Designing an antibody Fv against a Mycobacteriales nitroreductase

Target nitroreductase: MSIWQWYQRKVNERTVKRIRNKSGTMWGMDMVILRTKGRKSGRQRETPLSWFAHDNGWLVVASVGGKGNPDWYANLAAHPDSVTVERHGGQPVPVTPVVLTGPEREAAWDAVVSAQPRYAKYQKKATREYPLVKLVSA

Starting Fv: VH: EVQLVQSGAEVKKPGSSVKVSCKASGGTFSNYGISWVRQAPGQGLEWMGGIILTSGTTNYAQKFQGRVTITADESTSTAYMELSSLRSEDTAVYYCARSYGSNAYLDIWGQGTLVTVSS VL: NFMLTQPHSVSESPGKTVTISCTRSSGSIGLTGVYWYQQRPGSAPTTVIYRDSNRPSGVPDRFSGSIDSSSNSASLTISGLKTEDEADYYCQSYDIFINSFVFGGGTKLTVL

Folding the sequences together gives this model.
């Protein structure tokens, strides 16, 4: 594990504690704690994410991860039956991830950009279309 | 209303290359890609690779990595697929198809281009 | 990497209903969904179902698609079978790990 990966894990751990114990918002965004099962390790991973409400689900954007997709996206793809979301003041809720495509993705992306215009700028500069994942509670 | 029109059939010798064109008309390029899918005689569909027309970003199936090159000319709305080091097993109909959004599905298909590889 | 498995062939009489299955070998079939293509002899494929159950404009409502999470499978159902429905049918999904489209092996539908 690189020193950079170690710092990222420590930042994530601190951010998760803040979301769980203090506030459901950070940096002007609504936040959730996404819990996934590590793709290779099988260990629980908790990732703080911005989320957006849309069509009876949570939308999350795979916009972080440099040239590739973030680890949480690979984790939920490998173990989609082991995904939960937790809001500040709430209990962890099991969810089923759905990667959005086509007209459904377009509508959801418009909702994301409407709520947070910065995502349009991020997407314009990116070399890949960000995966947009809907998290649906059982 | 969007149509994909492909170049005509080709007969090639083993070891040569083929370049098939696919011209899109009647639509915009935002959020669309072009994928290439082949079908050998009596066989199923096999994805070869694709390109995002606005960025030029390509992705290739592992089987074809190193032999296939996919390019696009946004100004003419035309994508190209070039397959090198042809073998008799490459005899197939080659389709282009528009991939909607981030390449999740293929919504419009070209008419196909037969490439025959024979000595 | 996952595979999509379809029956090689199915047959049924005009006016009846047929179901073509598509089973995903690993990972959730619902994650990236399933798309269905019809290919009549000598013709290019056309899309008959997108993302599990949606019909493109111009596709008859006797074509329907569904997902069964418990069997990790998708189904294409054609009711009121007509002789023009005789074709090859392919399911397709997307592998996010290798950024590849994955097709099933195809099913030949014969209308007798």

Numbering is sequential along each chain. HC and LC mark the antibody's heavy and light chains, and residues without either prefix belong to the target.

The site combined helix, strand and loops. LC I96 and LC F97 covered the helix around Y73, A74 and A77, while LC L31 and LC R51 hydrogen-bonded to the backbone of strand residue V99, and LC Y35 to T101. The heavy chain reached T101 through P103, along with T127 and E129. All structures and shifts in binding were computed, and none was checked by measurement. Each design was compared with the baseline, the best design up to that point.

1. The binder with HC Y100R and HC Y105L was predicted to bind far less avidly than the starting baseline. In CDR-H3, HC Y100 had rested on G102 and P103, which HC Y105 only grazed. The variant could not be placed reliably. Losing aromatic packing may have mattered, but neither change was isolated.

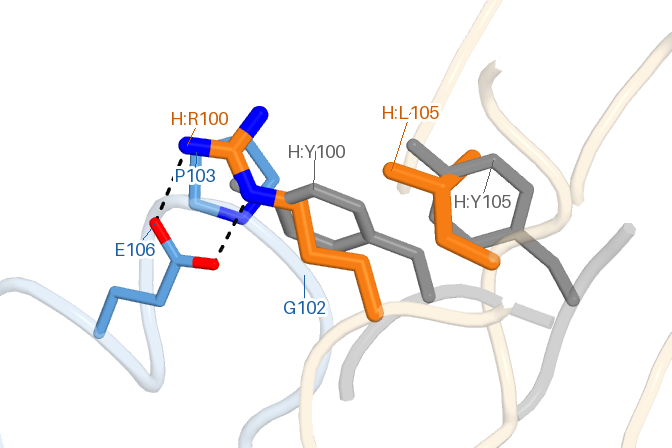
HC Y100R and HC Y105L near G102, P103 and E106, with old side chains gray, new ones orange and target residues blue. Dashes in these pictures mark polar contacts in a single prediction; the description keeps to bonds found in a majority of the models.

2. The modelled grip of the HC A104G and LC F97L variant tightened, making it the baseline. Glycine gave up most of alanine's contact with T101. In CDR-L3, leucine kept phenylalanine's packing on A74 and A77 but lost R39 and A78. These reduced contacts did not explain the gain.

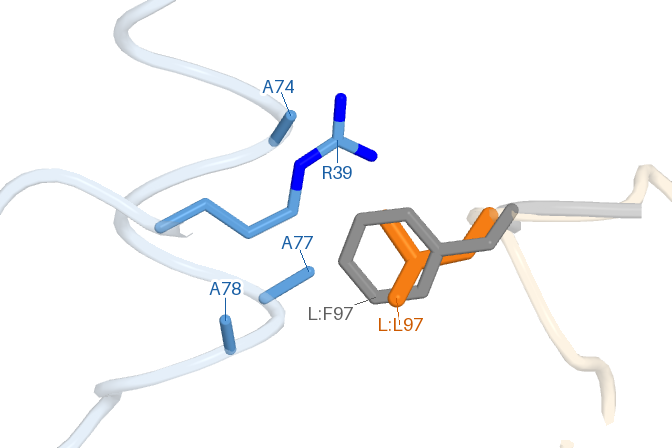
LC F97L beside R39, A74, A77 and A78.

3. Compared with the baseline, the binder carrying HC N103M and LC T32W showed a large loss of predicted affinity. HC N103 had skimmed Y73, V99 through T101, and E129, while LC T32 lay against V99. No dependable pose emerged. Tryptophan may have crowded the strand, though methionine could also have contributed.

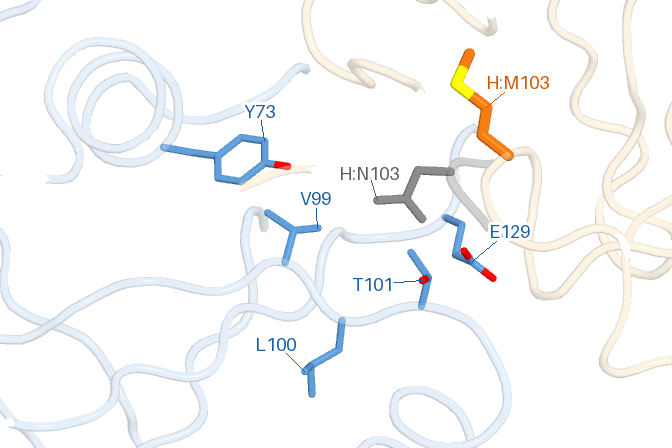
HC N103M among Y73, V99, L100, T101 and E129.

4. HC T57H with LC T32K: a far worse binder by prediction. HC T57 only brushed T127 in the baseline, whereas LC T32 packed on V99. The new contacts were uncertain, but a second setback involving LC T32 suggested that its spot suited a compact side chain.

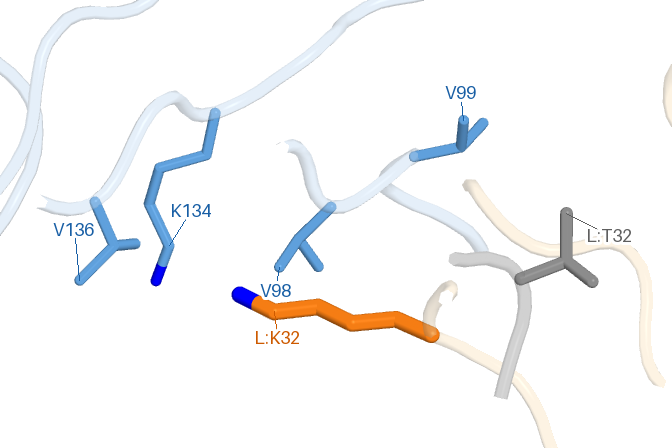
LC T32K laid onto the earlier design's pose, near V98, V99, K134 and V136.

5. The binder with HC Y105F and LC L97F was expected to bind about as avidly as the baseline, which stayed. HC F105 lost the tyrosine's faint touch on P103, and LC F97 regained R39 and A78. This hinted that HC A104G had driven the gain in design 2, although HC Y105F confounded the comparison.

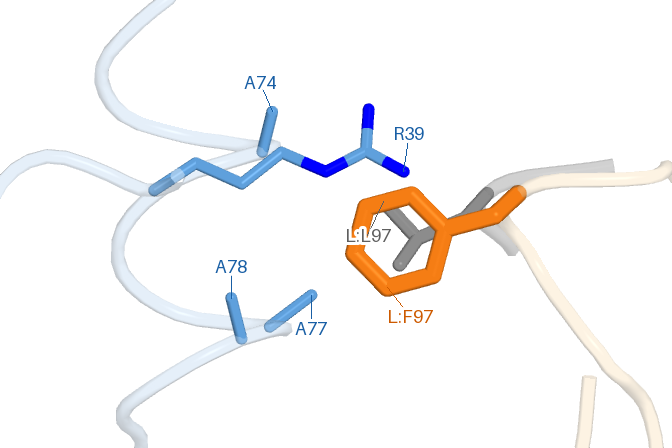
LC L97F with R39, A74, A77 and A78.

6. The computed grip of the HC S102N and LC R51K variant loosened greatly. The HC S102 backbone had hydrogen-bonded to E129, and LC R51 to the V99 backbone. The variant had no trustworthy pose. Lysine keeps arginine's charge but lacks its reach and flat array of donors, a possible reason for the loss.

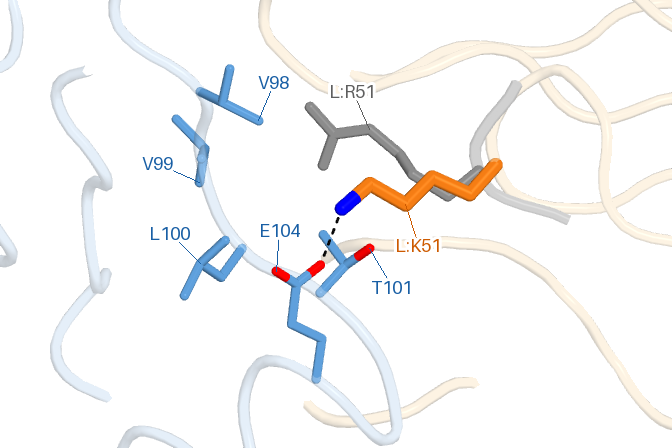
LC R51K near V98 through T101 and E104.

7. Relative to the baseline, the binder carrying HC Y100F and LC S28D lost predicted affinity. Phenylalanine still lay on G102 and P103, and aspartate, like serine, met P80. The contacts offered no explanation; either the missing hydroxyl or the added charge could have been responsible.

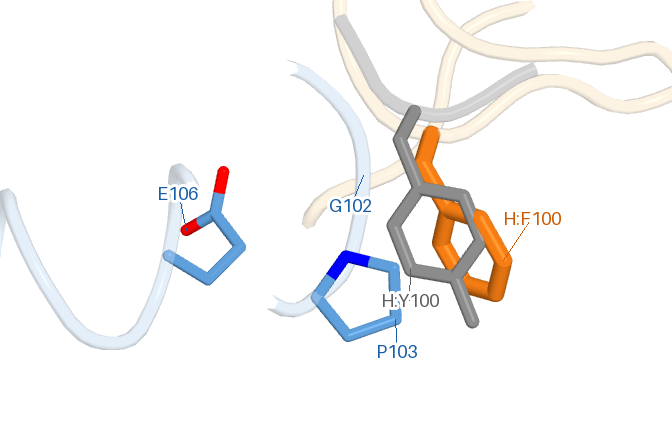
HC Y100F beside G102, P103 and E106.

8. HC S102R with LC I96H: a much worse predicted binder. HC S102 had bonded to E129 through its backbone, and LC I96 had nestled against Y73 and A77. No reliable complex was obtained. Polar histidine may have suited that hydrophobic patch poorly, but its effect was inseparable from arginine's.

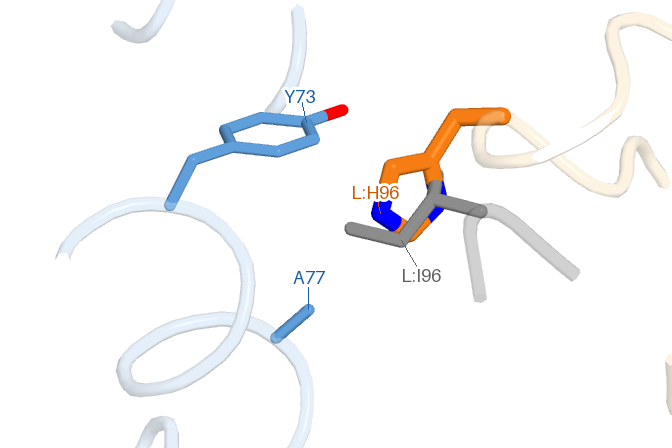
LC I96H beside Y73 and A77.

9. The binder with HC G101N and HC S102Y was predicted to bind about as avidly as the baseline, and was not kept. Asparagine packed on E129, which glycine had hardly reached. Tyrosine retained the backbone bond to E129 and lay against R128, E129 and P131, while LC L97 picked up R39. The cost of burying polar groups perhaps offset the extra contact.

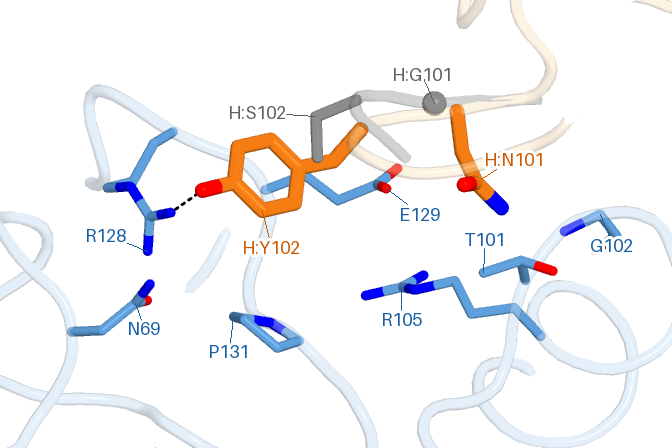
HC G101N and HC S102Y with nearby residues including R128, E129 and P131.

10. The modelled grip of the HC N103Y and LC S28Y variant tightened, and both changes entered the baseline. HC Y103 packed on V99 and T101, where asparagine had made only glancing contact. LC Y28 kept P80 and extended to T96, and LC L97 gained R39. Either ring could have helped by covering surface beyond a short side chain's reach.

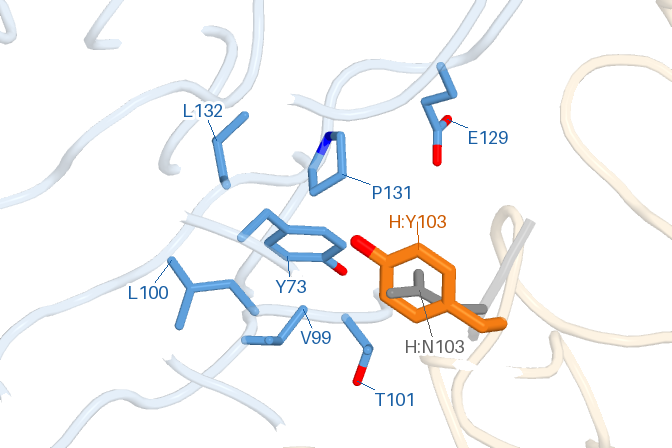
HC N103Y with nearby residues including Y73, V99, T101 and E129.

11. Against this baseline, the binder carrying HC Y100W and HC S102H showed essentially no change in predicted affinity, and was set aside. Tryptophan kept G102 and P103 and added E106. Histidine lost serine's packing and hydrogen bonds with E129. The effects may have cancelled, or both may have been small.

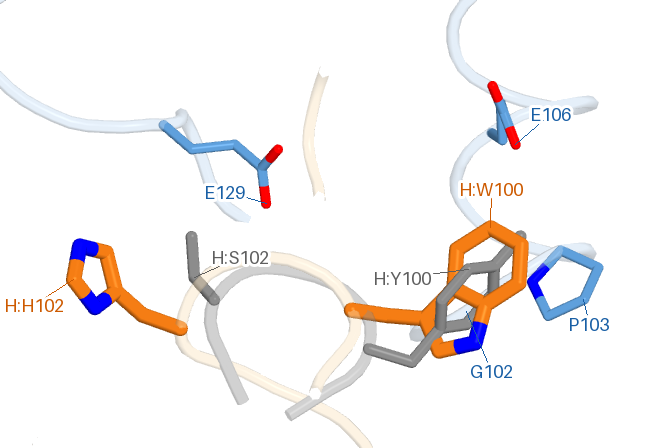
HC Y100W and HC S102H near G102, P103, E106 and E129.

12. HC Y100P with LC R51N: a far worse binder in the prediction. The original residues had packed on G102 and P103 and bonded to the V99 backbone, respectively, and their replacements could not be located with confidence. Proline may have distorted CDR-H3, and asparagine was probably too short to stand in for arginine.

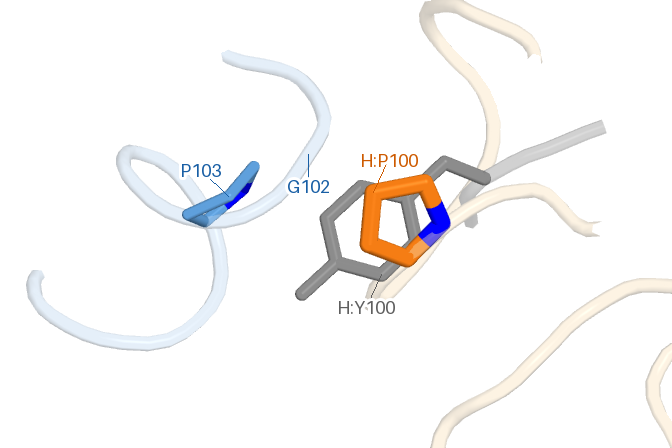
HC Y100P beside G102 and P103.

13. The binder with HC G104D and LC I96L was expected to bind far less avidly than the baseline. HC G104 had just touched T101, and LC I96 had sat against Y73 and A77. No convincing pose was found. A charged side chain may have been hard to accommodate where glycine had needed so little room.

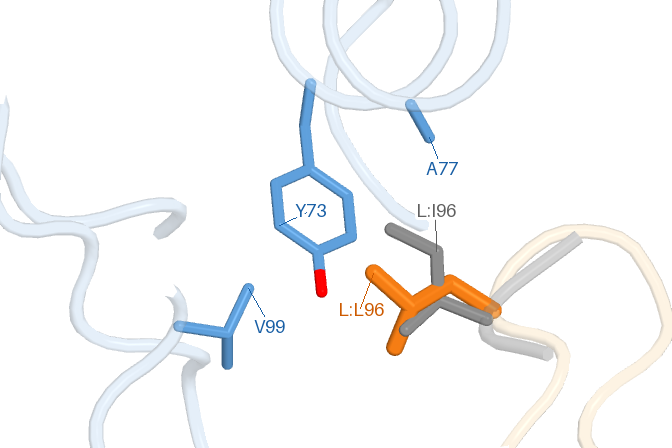
LC I96L near Y73, A77 and V99.

14. The computed grip of the HC G101R and LC I96L variant loosened. Leucine preserved the packing on Y73 and A77. Where glycine had grazed E129, arginine formed salt bridges with E106 and E129, but also approached positively charged R105. HC Y100 lost its packing and HC S102 a hydrogen bond to E129, plausibly outweighing the bridges. Since LC I96L appeared here too, the larger loss in design 13 pointed toward HC G104D.

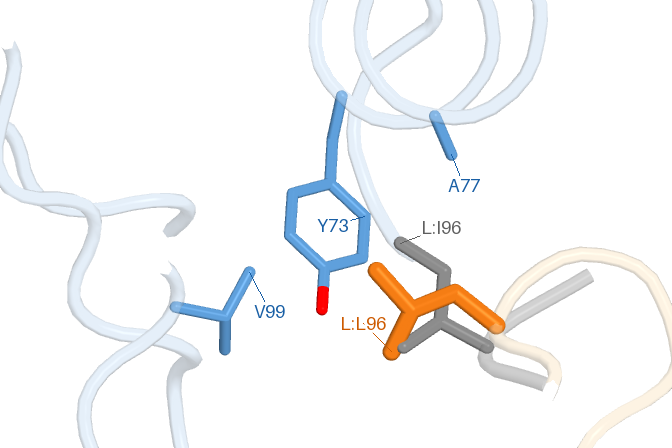
LC I96L with Y73, A77 and V99.

15. Compared with the baseline, the binder carrying HC S55Y and HC Y103S gained predicted affinity and replaced it. In CDR-H2, serine had scarcely reached T127, whereas tyrosine spread over T127, R128 and E129 and hydrogen-bonded to Q123. HC S103 gave up packing on V99 and T101, and HC S102 lost its bonds to E129. The new tyrosine was the likelier source of the gain, though it was not tested alone.

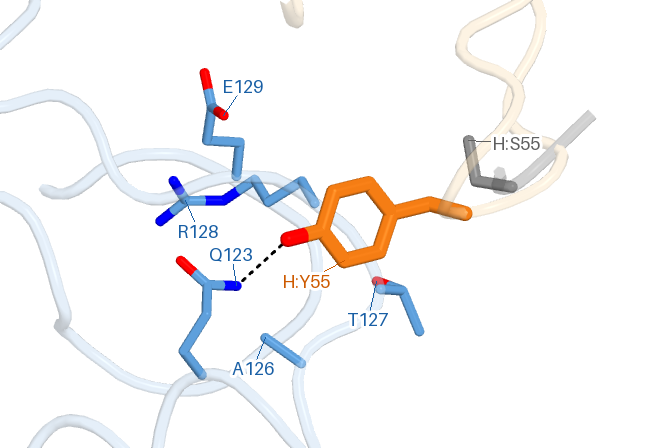
HC S55Y beside Q123 and A126 through E129.

16. HC Y55Q with LC L97Y: a far worse predicted binder. Glutamine lost the Q123 bond and only skimmed the loop that tyrosine had covered. LC Y97 kept leucine's packing and added hydrogen bonds to the A74 and A78 backbones, and HC S102 recovered its backbone bond to E129. These bonds apparently could not replace the ring of HC Y55, although LC Y97 may have carried its own cost.

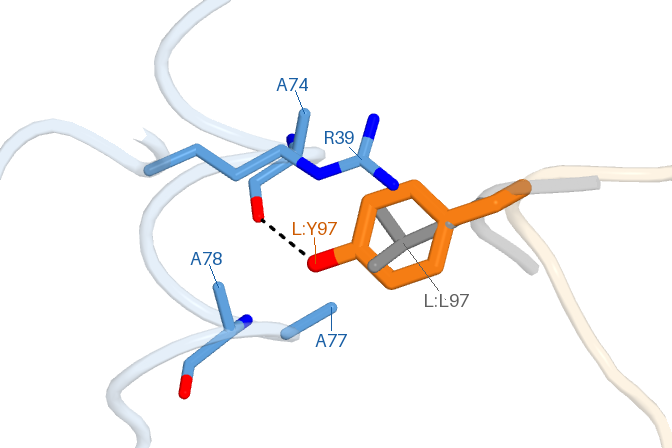
LC L97Y beside R39, A74, A77 and A78.

Design 15 was the best overall, with a confidently modelled interface and far better predicted binding than the start. It carried HC S55Y, HC N103S, HC A104G, LC S28Y and LC F97L.

Final Fv: VH: EVQLVQSGAEVKKPGSSVKVSCKASGGTFSNYGISWVRQAPGQGLEWMGGIILTYGTTNYAQKFQGRVTITADESTSTAYMELSSLRSEDTAVYYCARSYGSSGYLDIWGQGTLVTVSS VL: NFMLTQPHSVSESPGKTVTISCTRSSGYIGLTGVYWYQQRPGSAPTTVIYRDSNRPSGVPDRFSGSIDSSSNSASLTISGLKTEDEADYYCQSYDILINSFVFGGGTKLTVL

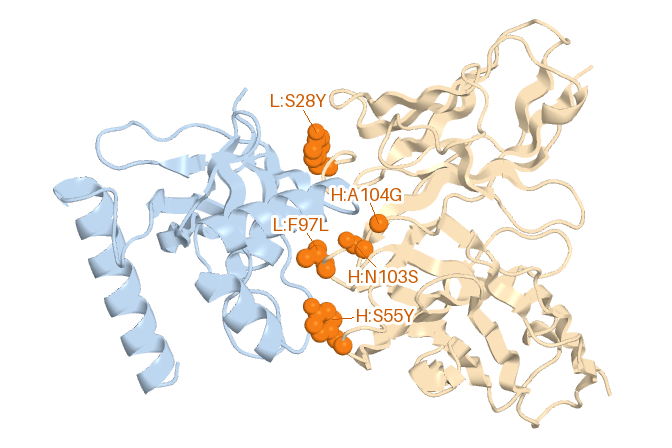
The final complex, with the target pale blue, the binder pale orange and side chains that differ from the start as orange spheres.

The predictions favored a light chain anchored on the strand around V99. LC L31 packed there and paired backbone to backbone, compact LC T32 sat alongside, LC R51 bonded to V99 and T101, and LC Y35 bonded to T101. The helix suited hydrophobic side chains, with LC I96 on Y73 and A77 and LC L97, or perhaps phenylalanine, on A74 and A77. Around this core, the favored design used tyrosines: HC Y55 at Q123 and T127 through E129, HC Y100 on G102, and LC Y28 on P80 and T96.

Because changes came in pairs, what to avoid remained an inference. The predictions disfavored enlarging LC T32, replacing LC R51, putting a polar residue in place of LC I96 or a charged one in place of HC G104, and removing the ring of HC Y55 or HC Y100. Designs that added hydrogen bonds or salt bridges while giving up that aromatic packing were predicted to bind worse.